The target was the ribonuclease E inhibitor RraB, from the PVC group: MAGNADRYTRRVNNDLPNDADGDAIRRLINDGADLARPMRIDFHIAAPNERSAETIAQAATHLGYHARTYKDSDDAWTTQCSTRTLLTYQTVIAIQAELHALAEPHDGYIDGWGSFGNHQAD

The starting design was a 64-residue minibinder: DTVTVTMGFAKRRGESEALRVTIPREALTDDLEAVARVVRELRSDLSERTAEEFAREILERAAA

This is the structural model for those sequences.
Amino acid sequence: MAGNADRYTRRVNNDLPNDADGDAIRRLINDGADLARPMRIDFHIAAPNERSAETIAQAATHLGYHARTYKDSDDAWTTQCSTRTLLTYQTVIAIQAELHALAEPHDGYIDGWGSFGNHQAD
Amino acid sequence: DTVTVTMGFAKRRGESEALRVTIPREALTDDLEAVARVVRELRSDLSERTAEEFAREILERAAA
């Protein structure tokens, strides 16, 4: 029933902090995301080279993320760590902190997150 | 006649954005690189990585 999901999503919207993470969640809500249902969330870790990016990806995989590496430039790589879960402010803050700590020994750092939401264009 | 996907995201420096890509349905093939090229042609401001991410999502939705 859509009524409970809509009430939950509106409640979350009203309580979101006014920062980048809260704003991103608000934008997903405005595009039709249903926060009562899981969605894929992609976290981006910046790394200085391929070895660091791949090592971070292996570590993230051991934690249960789906990890993919990208070369952005000769001196800039990205490890994208994806998980499917309920999107909440606390969850994105917690995962960013976890991935930052995982990246730090390999000269990487968390660079943000994104999602395509869970609105299906039927 | 079109497919639209939107990505919302937050960046490390405290920025947030929403990126929206709309492609014609006839551009929808099973060739990821071809779809990514169409995305870049329509949104030349997107990096190769971001365009590939959109292309993967577009193809995933088309397969469902």

The site spanned a target helix running from Ala20 to Asp31, a sheet bearing charged residues such as Arg40, Asp42 and Arg68, and a strand leading into Phe116. The binder's first strand paired with that strand through backbone hydrogen bonds to the target's Asp111, Trp113 and Ser115. Its second strand faced the target helix, while its second helix lay across the sheet and Phe116. All structures and binding effects described here were computed, and none was tested by experiment.

In the first round, Phe9 to Met and Arg61 to Lys left predicted binding about the same. Either side chain at position 9 only grazed the target. Lys61 gave up arginine's hydrogen bond to the backbone of target Phe116 and rested against Gln120. The starting design remained the running best.

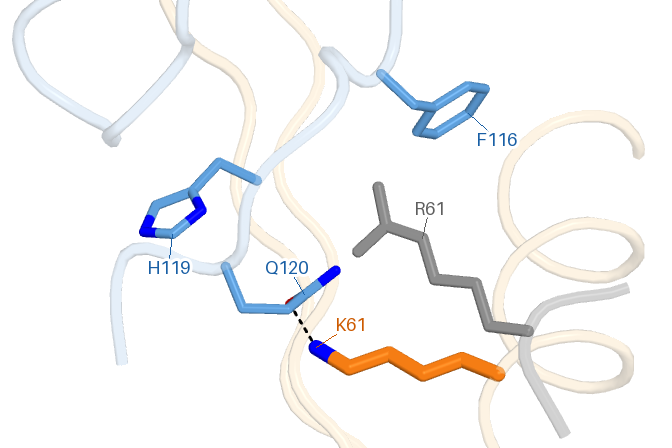
Arg61 to Lys near Phe116, His119 and Gln120, with the old side chain gray, the new one orange and target residues blue. The close-ups each come from a single predicted structure, whose polar contacts are dashed; the text counts only contacts that most of the models share.

Round two combined Gly8 to Val, Glu17 to Val and Arg49 to Asn, and predicted binding was far stronger. Val8 kept the backbone hydrogen bond to target Ser115 and added a side chain against Ala24, Arg27 and Leu28, plausibly filling space that glycine had left empty. Asn49 traded a salt bridge with target Asp72 for hydrogen bonds to Arg68 and Tyr70, while position 17 stayed peripheral. The three mutations, whose contributions could not be separated, were all carried forward.

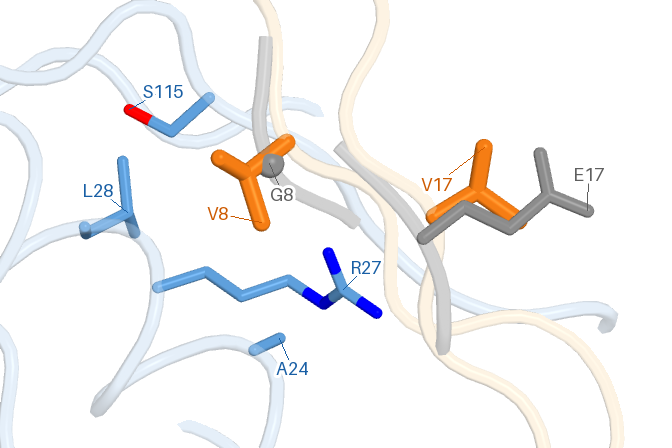
Gly8 to Val and Glu17 to Val, with target Ala24, Arg27, Leu28 and Ser115.

Val8 to Leu, Arg12 to Lys and Arg61 to Lys came next, and together they fell far behind the running best in the prediction. Leu8 still reached the target's Arg27 and Leu28 but lost Ala24, suggesting that a longer side chain fitted this space less well. Lys12 gained contact with target Ile110 and Asp111, whereas Lys61 again lacked the hydrogen bond to Phe116.

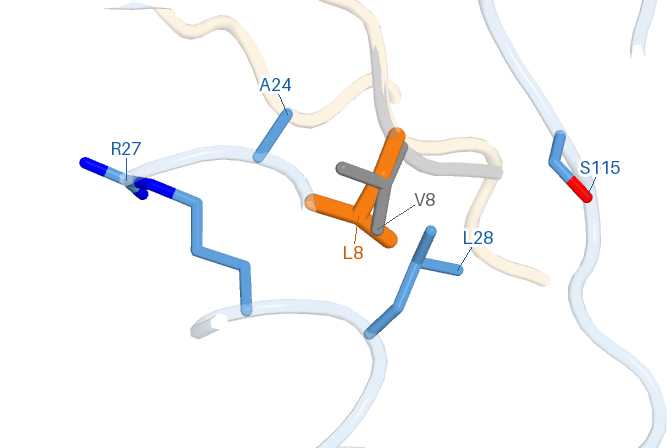
Val8 to Leu beside target Ala24, Arg27, Leu28 and Ser115.

Met7 to Phe, Leu46 to Val and Glu48 to Asp made no appreciable difference to predicted binding in round four. The ring of Phe7 extended contact from target Phe116 to Gly114 and Ser115, and the other two positions stayed clear of the target. Broader contact brought no net benefit, and the mutations were not kept.

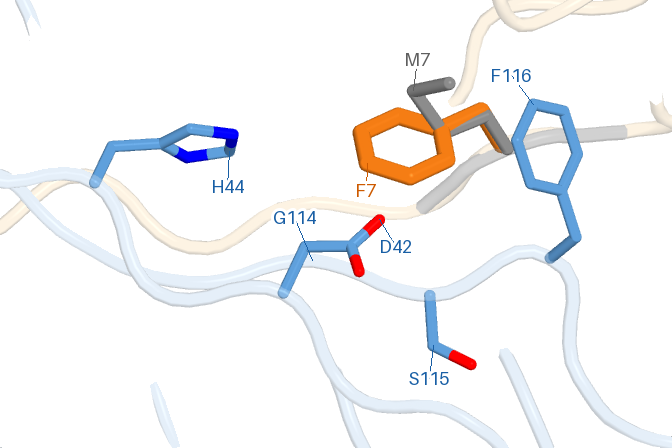
Met7 to Phe among target Asp42, His44, Gly114, Ser115 and Phe116.

In round five, Ala18 to Lys, Asn49 to Phe and Phe54 to Gly were predicted to impair binding severely. Lys18 formed a salt bridge with target Asp31, but the binder's Arg20 lost its own. Phe49 lay against target Tyr70 and Gln80 without asparagine's hydrogen bonds. Gly54 removed an aromatic partner of target Phe116 and, because glycine favors flexibility, may also have weakened the binder's helix.

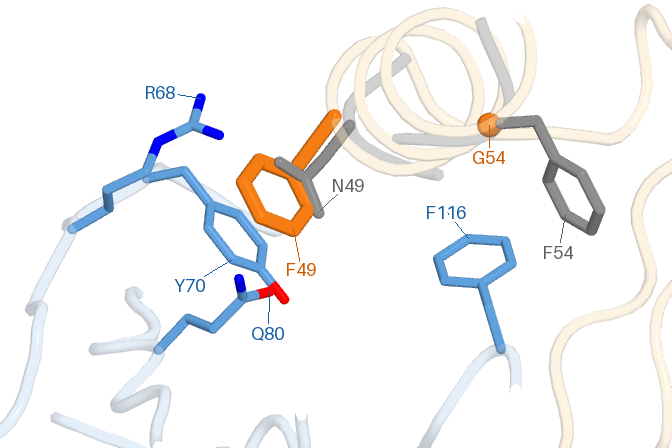
Asn49 to Phe and Phe54 to Gly, with target Arg68, Tyr70, Gln80 and Phe116.

Predicted binding was also much weaker with Val5 to Trp, Ala10 to Ser and Lys11 to Arg. The bulky Trp5 touched target Ala121 instead of Phe116. Ser10 retained the backbone pairing with target Trp113 and added hydrogen bonds to Ala20 and Asp21, although these may not have repaid the cost of taking a hydroxyl out of water. Position 11 remained marginal.

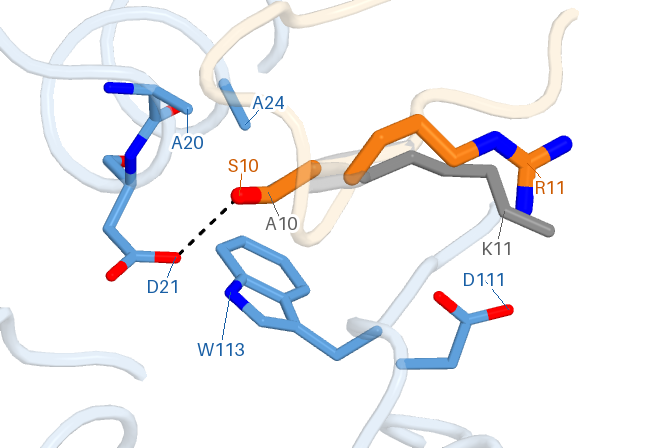
Ala10 to Ser and Lys11 to Arg, with target Ala20, Asp21, Asp111 and Trp113.

The seventh round introduced Arg20 to Tyr and Arg61 to Pro, which came out far behind in the prediction. The binder lost both the salt bridge to target Asp31 and the hydrogen bond to the Phe116 backbone, and neither replacement found a lasting partner. Proline, lacking a backbone amide hydrogen, could also have disturbed the end of the helix.

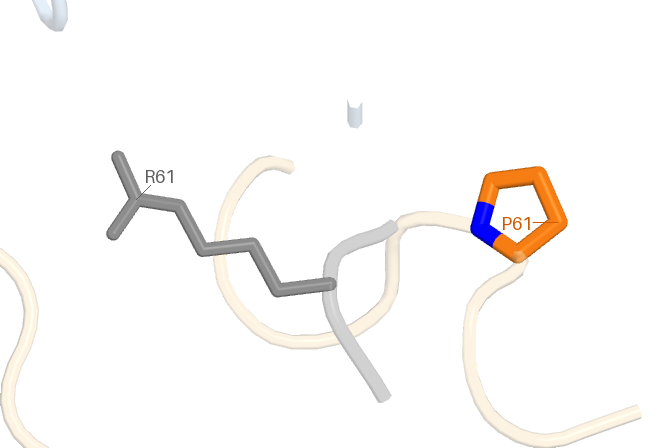
Arg61 to Pro, with the old binder overlaid on the new pose and no target residue near enough to draw.

Round eight paired Asn49 to Arg with Glu57 to Arg, and predicted binding was weaker. The restored Arg49 hydrogen-bonded to target Tyr70 but brought positive charge close to Arg68, which lost its salt bridge with the binder's Glu53. Arg57 still touched target Phe116. Added positive charge probably suited this arginine-bearing surface poorly.

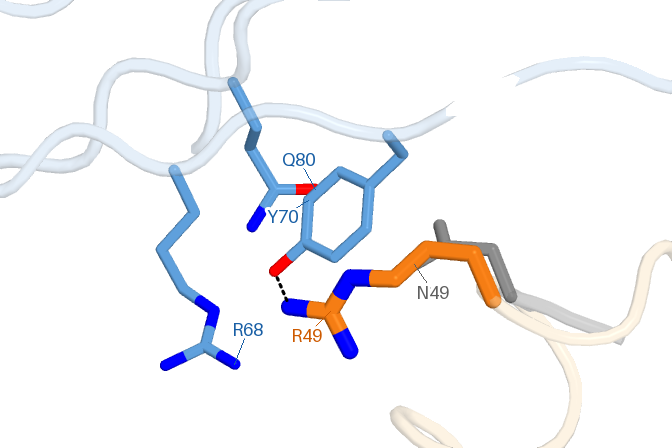
Asn49 to Arg near target Arg68, Tyr70 and Gln80.

Met7 to Leu and Phe9 to Met were predicted to improve binding in round nine. Leu7 contacted target Ser115 as well as Phe116, and Met9 settled against Gly114, which phenylalanine had only brushed. Both may have fitted the paired strands more snugly, although Met9 had brought no net gain alongside Lys61 in the first round. This design became the running best.

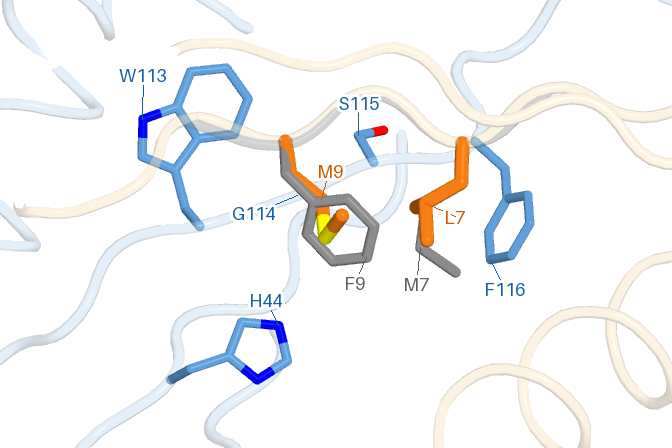
Met7 to Leu and Phe9 to Met, with target His44 and Trp113 through Phe116.

With Leu7 to Ser, Ala10 to Ile and Arg12 to Thr, predicted binding became far weaker. Ser7 lost contact with target Ser115 and offered Phe116 less nonpolar surface. Thr12 lost both the contact with target Tyr109 and the backbone hydrogen bond to Asp111. Ile10 reached further along the target helix, to Asp21 and Ala24, but may have crowded a space that alanine already filled.

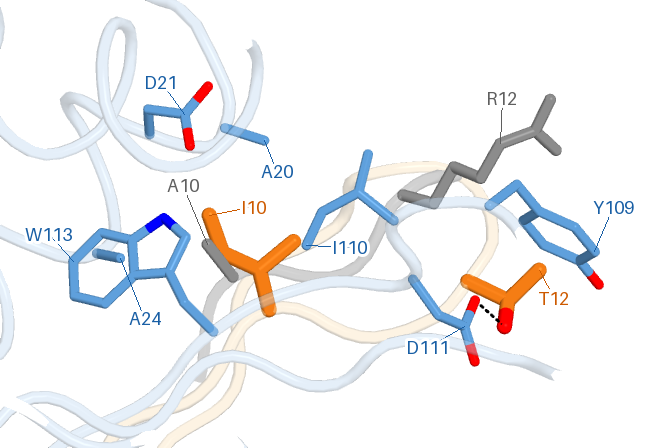
Ala10 to Ile and Arg12 to Thr, with target Ala20, Asp21, Ala24, Tyr109, Asp111 and Trp113.

Round eleven brought Glu53 to Trp and Ala64 to Gln, and the pair came out ahead in the prediction. Glu53 had formed a salt bridge with target Arg68 but sat near the like-charged Asp42. Tryptophan donated a hydrogen bond to Asp42 instead and spread its ring across His44, Gly114 and Phe116. The binder's Asn49 also switched its hydrogen bonds to target Asp72 and the Lys71 backbone. Since Gln64 made no persistent contact, Trp53 was the likelier source of the gain. Both were retained.

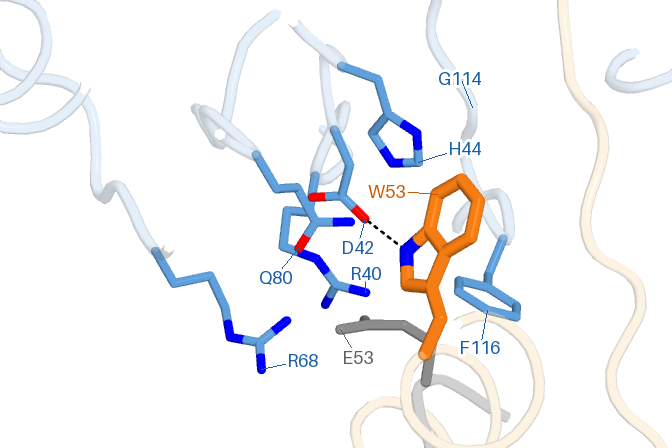
Glu53 to Trp among target Asp42, His44, Arg68, Gly114 and Phe116.

Glu52 to Gln and Glu57 to Met, in round twelve, were predicted to impair binding greatly. The glutamates had formed salt bridges with the target's Arg68 and Arg40, respectively. Gln52 lost touch with the target, while Met57 lay against Arg40 and Phe116 with no charge to offer. Nonpolar contact apparently could not replace the lost ion pairs.

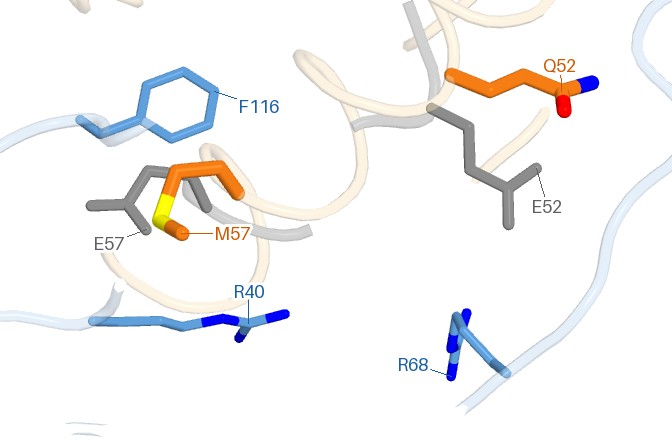
Glu52 to Gln and Glu57 to Met, with target Arg40, Arg68 and Phe116.

The next round combined Thr6 to Ser, Ser16 to Arg and Arg61 to His, and the design fell far behind in the prediction. Ser6 had only a slight hold on target Asp31. Ser16 had nestled against target Asp23 and Ala24 and hydrogen-bonded to Arg27, whereas Arg16 made no stable contact, perhaps being too large and repelled by Arg27. His61 hydrogen-bonded to target Gln120 instead of the Phe116 backbone.

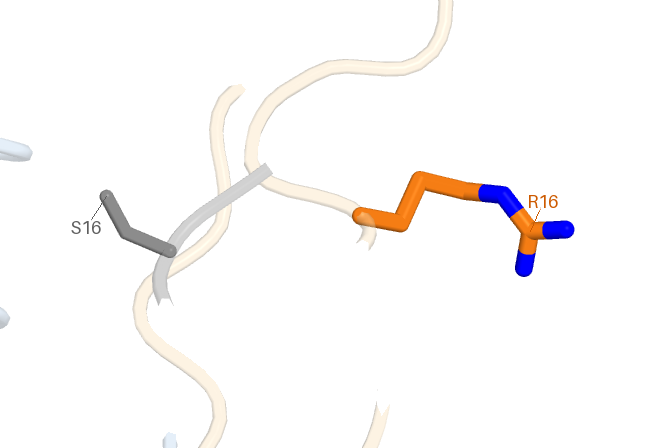
Ser16 to Arg, with the old binder superimposed on the new pose and no target residue close enough to show.

Predicted binding was weaker after Gly14 to Tyr and Glu52 to Asp in round fourteen. Tyr14, like glycine, only skimmed target Ala20. Asp52 kept the negative charge but lost the salt bridge to target Arg68, suggesting that glutamate's extra length was needed to reach it.

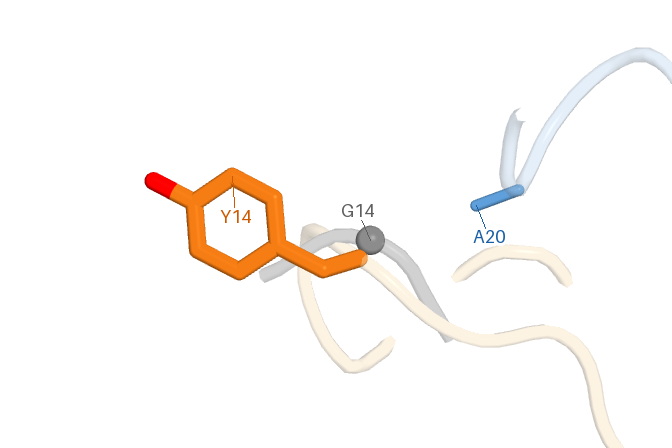
Gly14 to Tyr near target Ala20.

Round fifteen tried Val5 to Phe, Arg12 to Gln and Glu57 to Gln, with a large loss in predicted binding. Phe5 still touched target Phe116, and Gln12 made a backbone hydrogen bond to Asp111 but lost Tyr109. Gln57 exchanged the salt bridge with target Arg40 for a hydrogen bond to Tyr70, while the binder's Asn49 lost its contacts in that region. Removing the charge at position 57 again accompanied a setback.

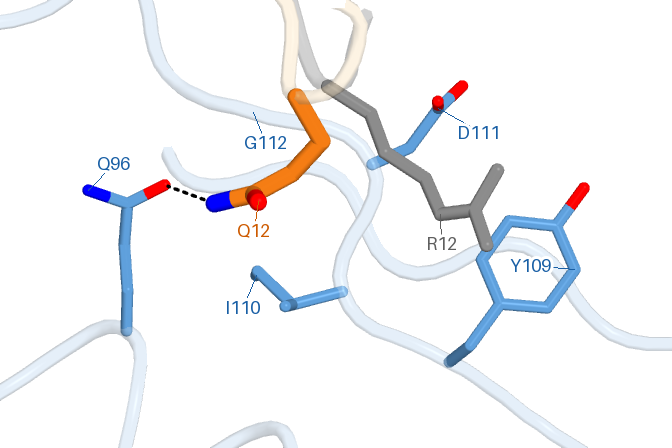
Arg12 to Gln beside target Tyr109, Ile110, Asp111 and Gly112.

Ala18 to Tyr and Trp53 to Thr were likewise predicted to impair binding sharply. Tyr18 gained contact with target Arg27 and a hydrogen bond to Asp31. The small Thr53, however, touched only target Phe116, giving up Asp42, His44 and Gly114. This loss was consistent with the indole ring being an important part of the interface.

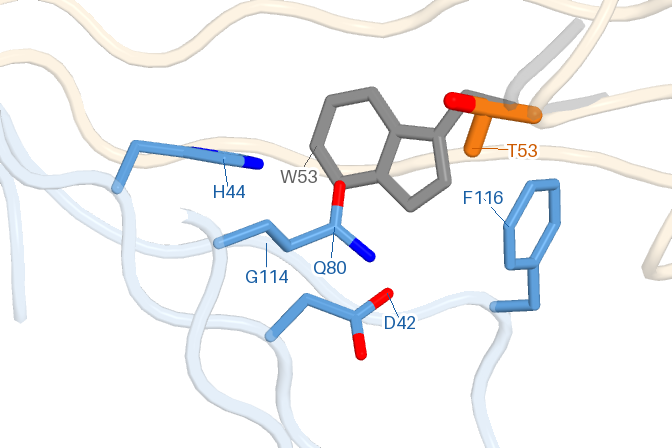
Trp53 to Thr among target Asp42, His44, Gln80, Gly114 and Phe116.

In round seventeen, Lys11 to Phe, Asn49 to Gln and Arg56 to Gln came out behind in the prediction. Position 11 stayed at the margin. The longer Gln49 still touched target Tyr70 but lost the hydrogen bonds to Lys71 and Asp72. Gln56 removed a like charge near target Arg68, along with the contact there. The binder's Trp53 also lost its hold on Asp42 and Gly114 and touched Tyr70, so part of the cost may have been indirect.

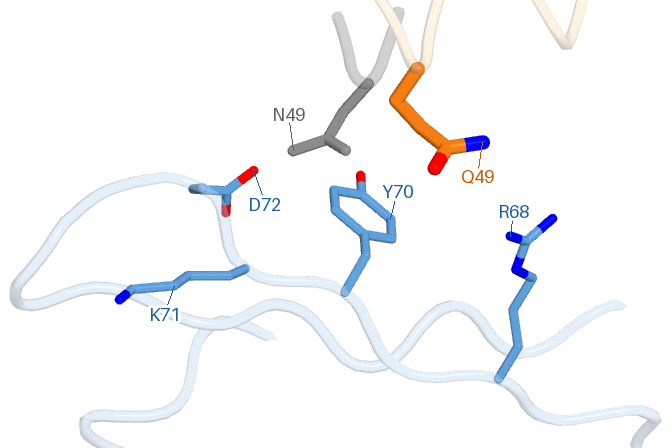
Asn49 to Gln near target Arg68, Tyr70, Lys71 and Asp72.

The best design overall was the one from round eleven, carrying Leu7, Val8, Met9, Val17, Asn49, Trp53 and Gln64. Its modeled interface was confident, and its predicted binding was far stronger than that of the starting design.

Its sequence was: DTVTVTLVMAKRRGESVALRVTIPREALTDDLEAVARVVRELRSDLSENTAEWFAREILERAAQ

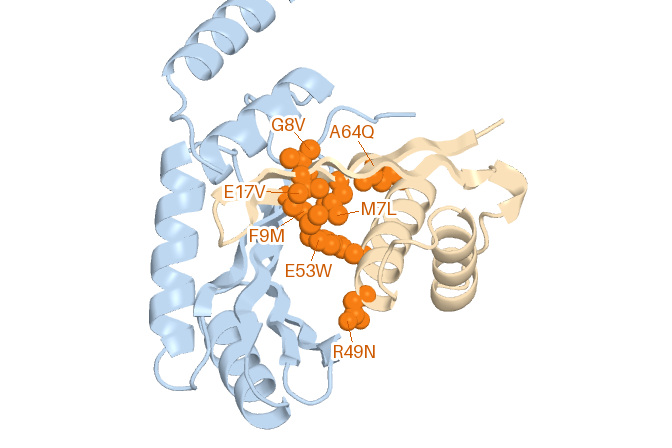
The final complex, with the target pale blue, the binder pale orange and the side chains that differ from the start as orange spheres.

Because mutations came in groups, preferences at single positions remain inferences. The predictions favor a binder strand paired with the target's Trp113 and Ser115 and bearing modest nonpolar side chains: leucine at 7, valine at 8 against the target helix, and alanine at 10. Around it, they favor Arg12 against target Tyr109, a small Ser16 by target Arg27, and Arg20 paired with target Asp31.

On the binder's helix, the predictions favor tryptophan at 53, covering the target's His44 and Gly114 while hydrogen-bonding to Asp42, and a short polar asparagine at 49 by target Tyr70. The binder's Val5, Leu7, Trp53 and Phe54 supply nonpolar contact around target Phe116, whose backbone accepts a hydrogen bond from Arg61. Glutamates at 52, 57 and 60 complement the target's Arg68, Arg40 and Arg84. The changes to avoid, on these predictions, are neutralizing or shortening the glutamates at 52 and 57, adding positive charge near the target's arginines, shrinking the aromatic side chains at 53 and 54, and enlarging the small ones at 5, 8, 10 and 16.